# Reading a nanobody interface with Imm1

A phenylalanine on a strand of the immunity protein Imm1, from Micromonosporaceae, offers its aromatic ring to a nanobody, with glutamates and a glycine-rich loop nearby. All structures and binding effects here are computed estimates awaiting experimental confirmation.

Target: MTEIVWGGGAGESAFVTAASVRSVLVELDRSAVAFPFIAEVVIENGDSLGIALGRVKSVLNFVSASKKPPYLASEGRSPAAGDGVVRFDYFGSATEFPSWQEIPMSDAMDAVCNFVATGVRPDSVAWTEV

Starting nanobody: DVQLVESGGGLVQPGGSLRLSCAASGFTLSDASAGWFRQAPGKEREFIGSITRRGGTVFYAVSEKGRFTISRDNSKNTLYLQMNSLRPEDTAVYYCAALVKRGDRKTYHWGQGTLVTVSS

Structure prediction before any mutation:
Amino acid sequence: MTEIVWGGGAGESAFVTAASVRSVLVELDRSAVAFPFIAEVVIENGDSLGIALGRVKSVLNFVSASKKPPYLASEGRSPAAGDGVVRFDYFGSATEFPSWQEIPMSDAMDAVCNFVATGVRPDSVAWTEV
Amino acid sequence: DVQLVESGGGLVQPGGSLRLSCAASGFTLSDASAGWFRQAPGKEREFIGSITRRGGTVFYAVSEKGRFTISRDNSKNTLYLQMNSLRPEDTAVYYCAALVKRGDRKTYHWGQGTLVTVSS
């Protein structure tokens, strides 16, 4: 089983499985519309995948269990394409992300479902070191 | 020793109701994420819903919305599943599950299950 964690400070958490993770993401995304936030999905080995919720597009971040570099972000467009930002609450902190990291929410949710099912960083997403 | 023990299953007529209990021991349920699953014969285990660690939110499978309610009584260290308007297709073994944290370690636990049969 895998854990999904969100919120600031004390936070919230729920367990998820490959069978349940999509339903949980859909519910969290709906709840995030008023105040967009990042949820972290942490698998048994400690690897984590952060998913931004509450907007039409999402951003993914991958951190290995070691918590050491490289830290990876989704690449929806070339980094040279623009410098706009999007904002999400990251455990109580308003956090800005370059808009070139944004990918369709459906792609982000599919990637998280794959991550939970396989235990491997999804290859359906282009990644850039950050 | 972590244990989850389901109870309250049995035979019920279509349209009836049942309340299942999941008694937790060896850990504090309010420190854990917990939920309910079911498995009908010959089918894969199906998510019903889960309650968050703090108990502020319950997530339900879309197909079960409106008929099933998950709750937790921390004073009894027990998770509940209230099932209403039961149908023959709800016949399954019902399992509770929890994610238990001890220090830096996480462990996943399932109960042995309780059988629910919906039949006239």

Numbering runs sequentially along each chain, rather than by an antibody scheme. Each candidate alters the baseline, the best design so far, and is compared with it.

## 1. S33K

With S33K in place, predicted binding is weaker than for the baseline. Ser33, in the binder's CDR1, hydrogen-bonds to target Ser13 and rests against Ala14 and Phe15. The lysine variant cannot be placed reliably, perhaps because a long side chain lacks room here.

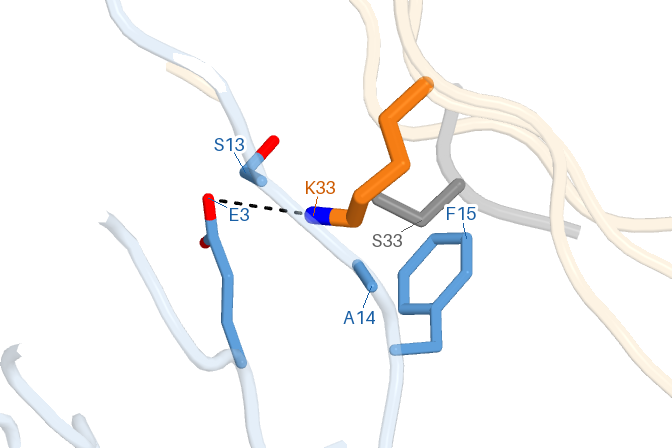
S33K beside target Glu3, Ser13, Ala14 and Phe15, with the old side chain gray, the new one orange and target residues blue. These views use one predicted model apiece and draw its polar contacts as dashes; the description keeps to bonds found in a majority of the models.

## 2. G56R

Think of G56R as a neutral change for predicted binding. Gly56 in CDR2 only grazes target Glu12, whereas arginine leans on it and adds a hydrogen bond through its own backbone. Binder Arg53 also gains a bond to the backbone of target Gly11. Extra contacts need not bring an advantage, and glycine stays.

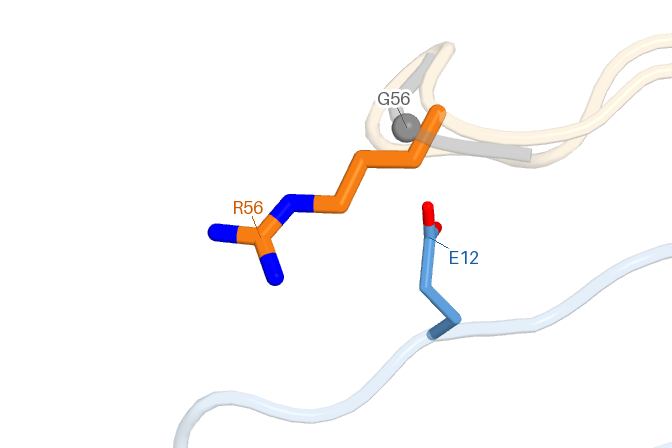
G56R beside target Glu12.

## 3. F59L

F59L — predicted call: worse. Phe59 in CDR2 covers target Trp6, Ala14, Val24, Glu27 and Leu28, a largely nonpolar patch spanning strand and helix. Leucine leaves the binding arrangement uncertain; although hydrophobic, it may be too small to replace the ring.

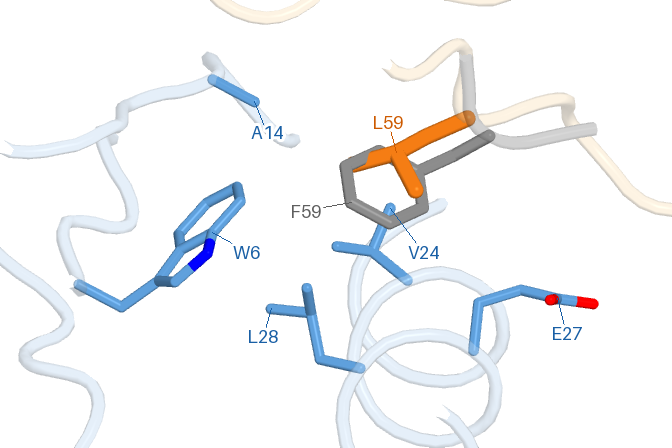
F59L among target Trp6, Ala14, Val24, Glu27 and Leu28.

## 4. R53E

Owing to R53E, the modelled complex weakens. Arg53 in CDR2 pairs backbone to backbone with target Ser13 and also bonds to it through its side chain. No dependable structure emerges for glutamate, but repulsion from nearby target Glu12 is plausible.

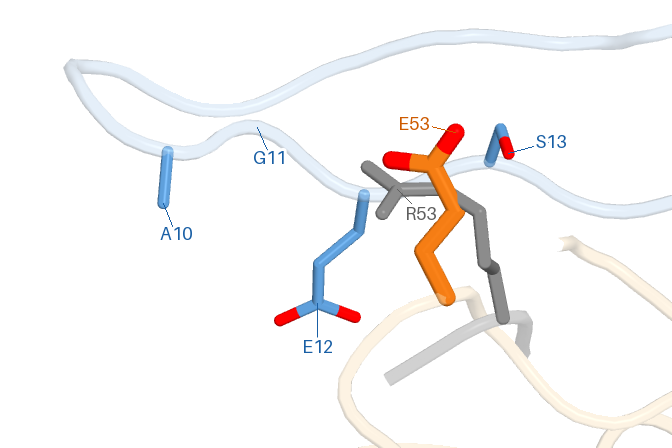
R53E beside target Ala10, Gly11, Glu12 and Ser13.

## 5. A34S

A34S: a better predicted binder. Either residue at this CDR1 position merely brushes target Phe15, so the benefit may be indirect.

Binder Ser33 gains a hydrogen bond to target Glu3, binder Ser50 gains one to the backbone of target Phe15, and binder Phe47 meets target Thr17. Meanwhile, binder Phe37 and Phe59 lose their packing with target Phe15 and Leu28, respectively, and binder Arg53 loses its side-chain bond to target Ser13. A34S joins the baseline.

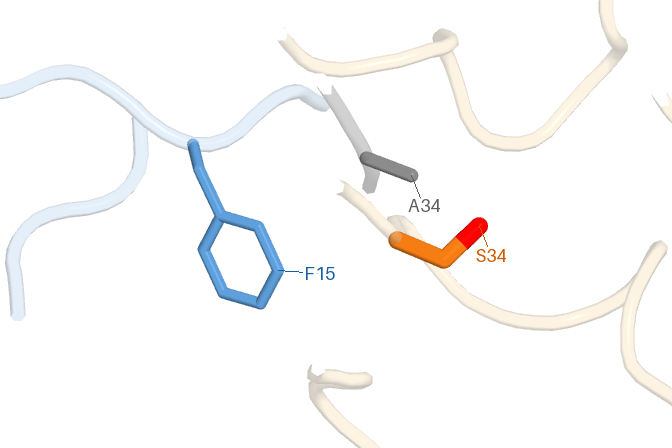
A34S beside target Phe15.

## 6. T52S/A97F

With T52S/A97F in place, binding is computed to be weaker. Thr52 in CDR2 sits against target Trp6 and Glu12, hydrogen-bonding to the latter, while Ala97 in CDR3 lightly contacts target Met1 and Phe15. The variant has no trustworthy placement. Losing threonine's methyl group, adding a bulky ring, or both could be responsible.

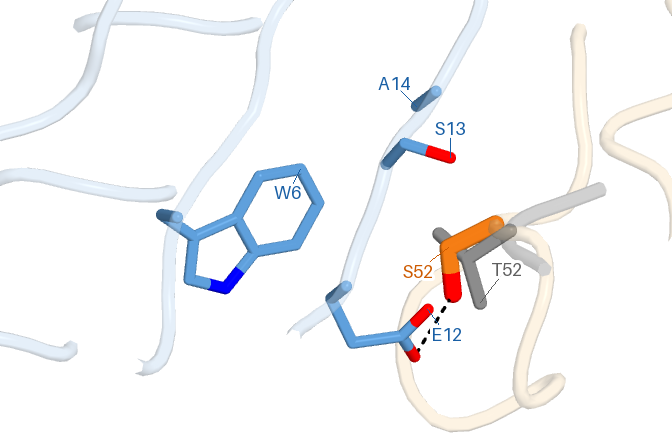
T52S beside target Trp6, Glu12, Ser13 and Ala14.

## 7. F59E

Think of F59E as a large downgrade to predicted binding. The baseline's ring lies against target Trp6, Ala14, Val24 and Glu27, and the variant's contacts are unresolved. Like leucine, glutamate gives up the ring. It also brings negative charge toward a greasy patch bordered by an acid, which may explain the greater loss.

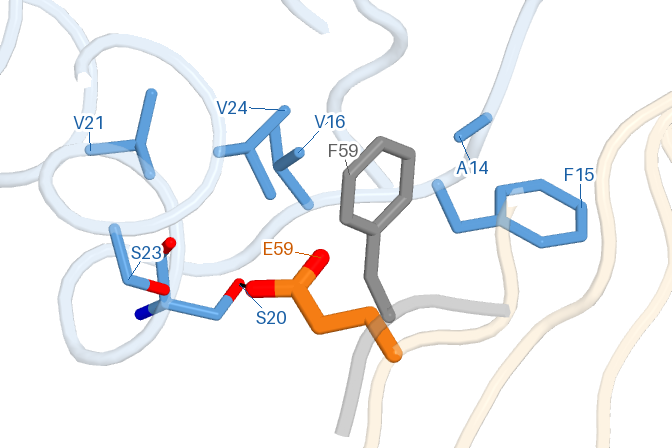
F59E with target Ala14, Phe15, Ser20, Ser23 and Val24.

## 8. G56Y

G56Y — computed call: no real difference. Tyrosine, like glycine, hardly reaches target Glu12. Together with the arginine result, this suggests a tolerant position at the rim of the interface. The baseline keeps glycine.

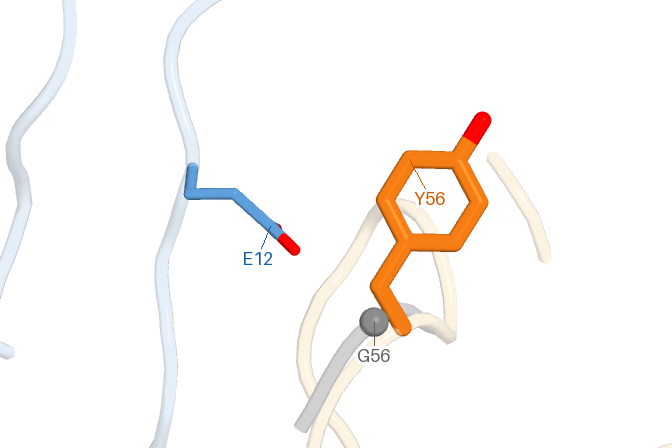
G56Y beside target Glu12.

## 9. G35I/A97F

Owing to G35I/A97F, the complex is predicted to weaken greatly. Gly35 in CDR1 and Ala97 in CDR3 both skim target Phe15, and Ala97 also skims target Met1. Enlarging both yields no reliable arrangement, possibly through crowding around the target's ring. A97F now appears in two unfavorable pairs, but neither isolates its effect.

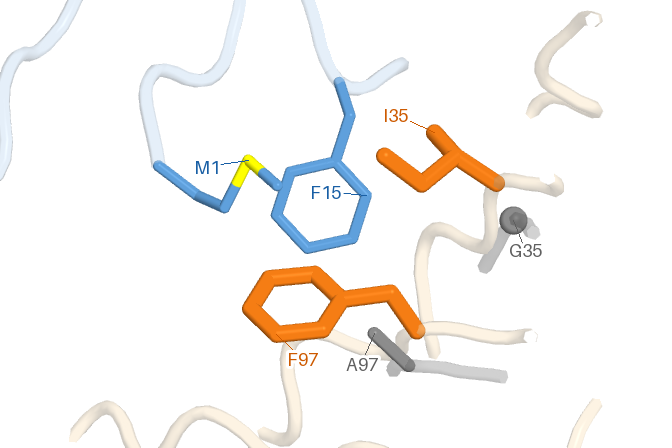
G35I/A97F beside target Met1 and Phe15.

## 10. S34I

S34I: essentially no change in expected binding. Isoleucine makes the same glancing contact with target Phe15 as serine, while binder Ser33 and Phe47 settle against that ring. Serine's hydroxyl therefore seems unnecessary for its advantage over alanine. Ser34 stays.

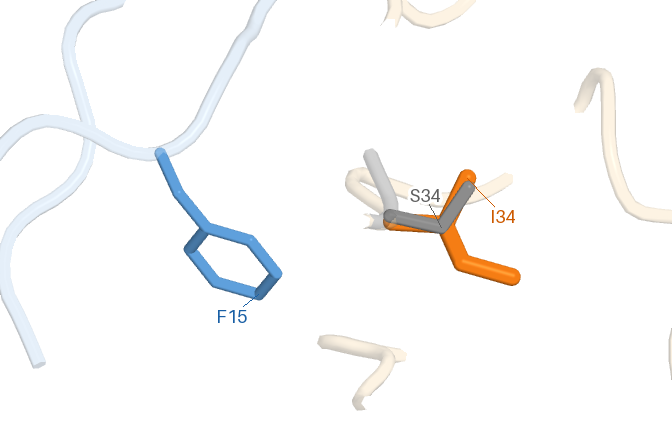
S34I beside target Phe15.

## 11. R54N

With R54N in place, modelled binding is weaker. Arg54 in CDR2 hydrogen-bonds to the backbone of target Ala10 and holds Glu12 through packing and a bond from its own backbone. Asparagine still touches and bonds to Glu12 but loses the Ala10 link. Binder Thr52 also stops packing against target Glu12, although binder Phe59 regains target Leu28. Arginine's reach and charge probably suit this acidic stretch better.

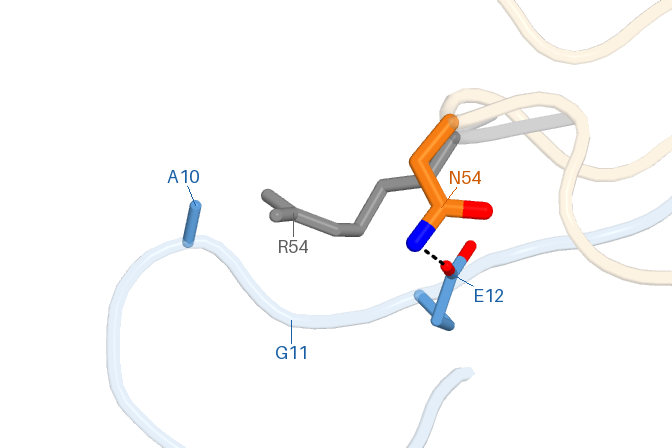
R54N beside target Ala10, Gly11 and Glu12.

## 12. R53D

Think of R53D as a severe downgrade to computed binding. In the current baseline, Arg53 hydrogen-bonds with target Gly11, Glu12 and Ser13. The aspartate variant finds no convincing fit. Both acids fare poorly here, supporting the inference that negative charge is unwelcome near Glu12.

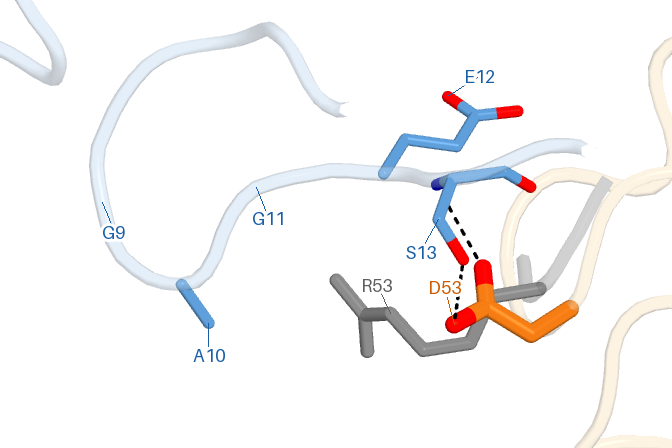
R53D along target Gly9 through Ser13.

## 13. T52Y

T52Y — predicted call: far worse. Binder Thr52 tucks against target Trp6 and Glu12, combining packing with a hydrogen bond. Tyrosine's contacts cannot be established, but its ring probably overfills the space and carries the hydroxyl too far out.

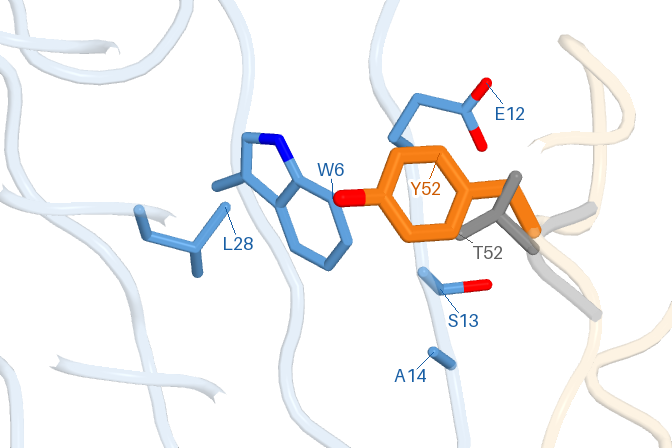
T52Y among target Trp6, Glu12, Ser13, Ala14 and Leu28.

## 14. T52N

Owing to T52N, the complex is expected to weaken. Asparagine is polar and much nearer threonine in size, yet it too gives no clear arrangement against target Trp6 and Glu12. This site seems to prefer threonine's compact, branched pairing of methyl and hydroxyl.

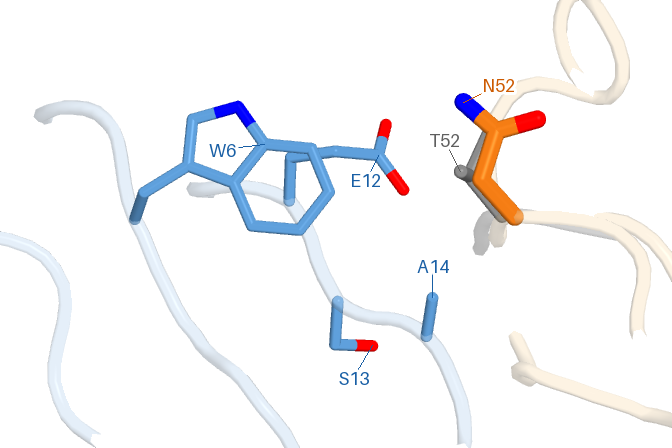
T52N beside target Trp6, Glu12, Ser13 and Ala14.

## 15. L99I

L99I: a better binder, by prediction. Leu99 in CDR3 rests on target Glu3 and Phe15; isoleucine keeps both and adds Met1. Binder Ser33 and Phe37 also close on target Phe15, and binder Ala97 on target Met1, though binder Arg54 loses its bond to target Ala10. Branching nearer the backbone may let the surfaces fit more snugly. L99I joins A34S in the baseline.

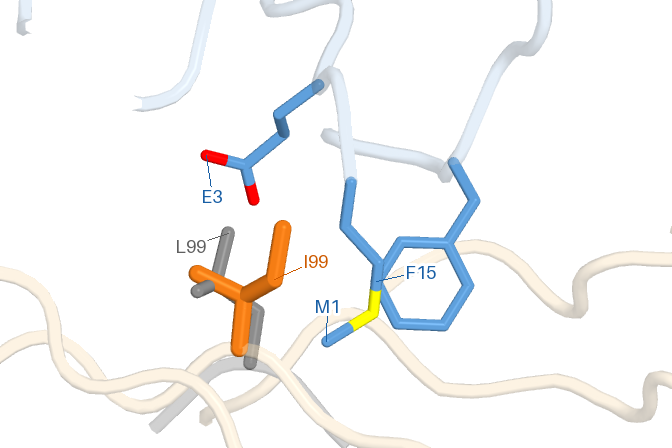
L99I beside target Met1, Glu3 and Phe15.

## 16. S34W/R54F

With S34W/R54F in place, predicted binding is weaker. Tryptophan only brushes target Phe15, as serine does, and phenylalanine retains arginine's contacts with target Ala10 and Glu12. Binder Ser33 even gains packing against target Glu3. The contacts do not explain the loss; removing a positive charge could matter, but neither change is tested alone.

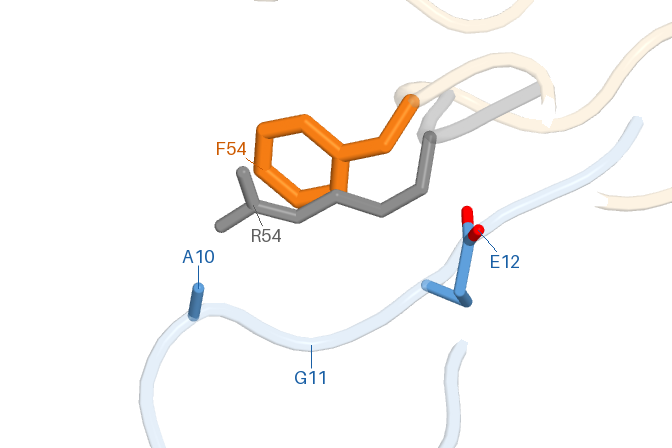
R54F beside target Ala10, Gly11 and Glu12.

## 17. G55S/I99K

Think of G55S/I99K as an upgrade to predicted binding. Gly55 in CDR2 scarcely meets target Glu12, whereas serine hydrogen-bonds to it through both backbone and side chain. Binder Lys99 gives up isoleucine's contact with target Met1, keeps the packing against Glu3 and Phe15, and forms a salt bridge with Glu3.

Elsewhere, binder Arg53 trades bonds to target Ala10 and Glu12 for one to the Gly9 backbone, binder Phe37 reaches target Met1, and binder Phe47 leaves target Ser20. Each change plausibly helps by engaging a glutamate, but their contributions cannot be separated. Both are kept.

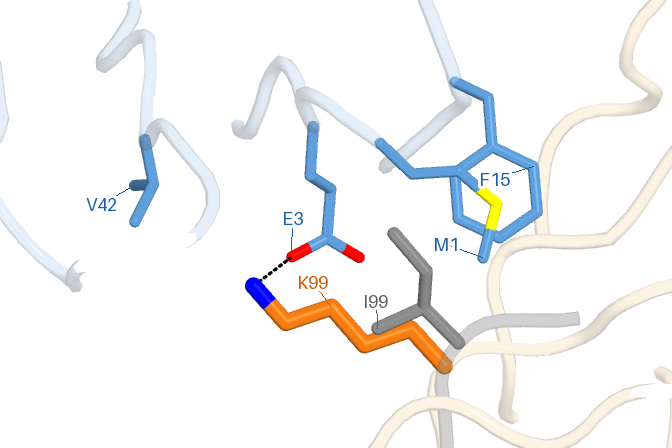
I99K beside target Met1, Glu3, Phe15 and Val42.

## What Imm1 wants from a binder

The best design overall carries A34S/G55S/L99K. It is predicted to bind far better than the start, with moderate confidence in its modelled interface.

Final nanobody: DVQLVESGGGLVQPGGSLRLSCAASGFTLSDASSGWFRQAPGKEREFIGSITRRSGTVFYAVSEKGRFTISRDNSKNTLYLQMNSLRPEDTAVYYCAAKVKRGDRKTYHWGQGTLVTVSS

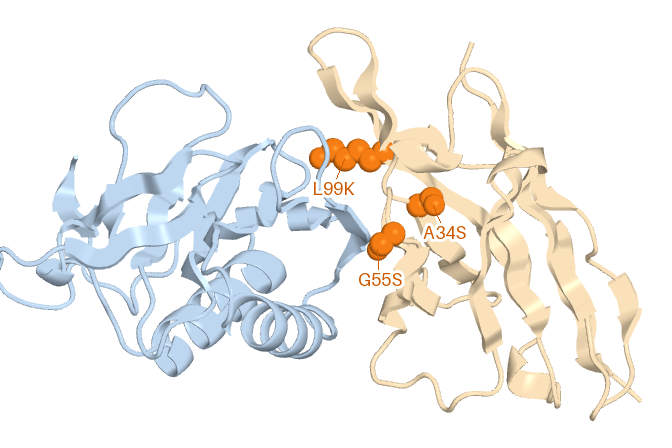
The whole final complex, with the target pale blue, the binder pale orange and side chains that differ from the start as orange spheres.

Along the target's glycine-rich loop and Glu12, the predictions favor hydrogen-bond donors and positive charge: binder Arg53 and Arg54, with compact Thr52 against target Trp6. They also favor Ser55 and Lys99 as a pair, the lysine joining binder Lys106 at target Glu3. The nonpolar patch around target Ala14 and Val24 is best served by aromatic Phe59.

Around target Phe15 and Met1, the favored binder keeps Ser33, Gly35 and Ala97 small, although the evidence for the last two comes only from paired changes. Binder Tyr108 adds packing there but is never varied. Position 34 does better with serine than alanine and accepts isoleucine, while position 56 tolerates large side chains without benefit.

The predictions advise against acids at binder positions 53 and 59, leucine at 59, lysine at 33, tyrosine or asparagine at 52, and asparagine at 54.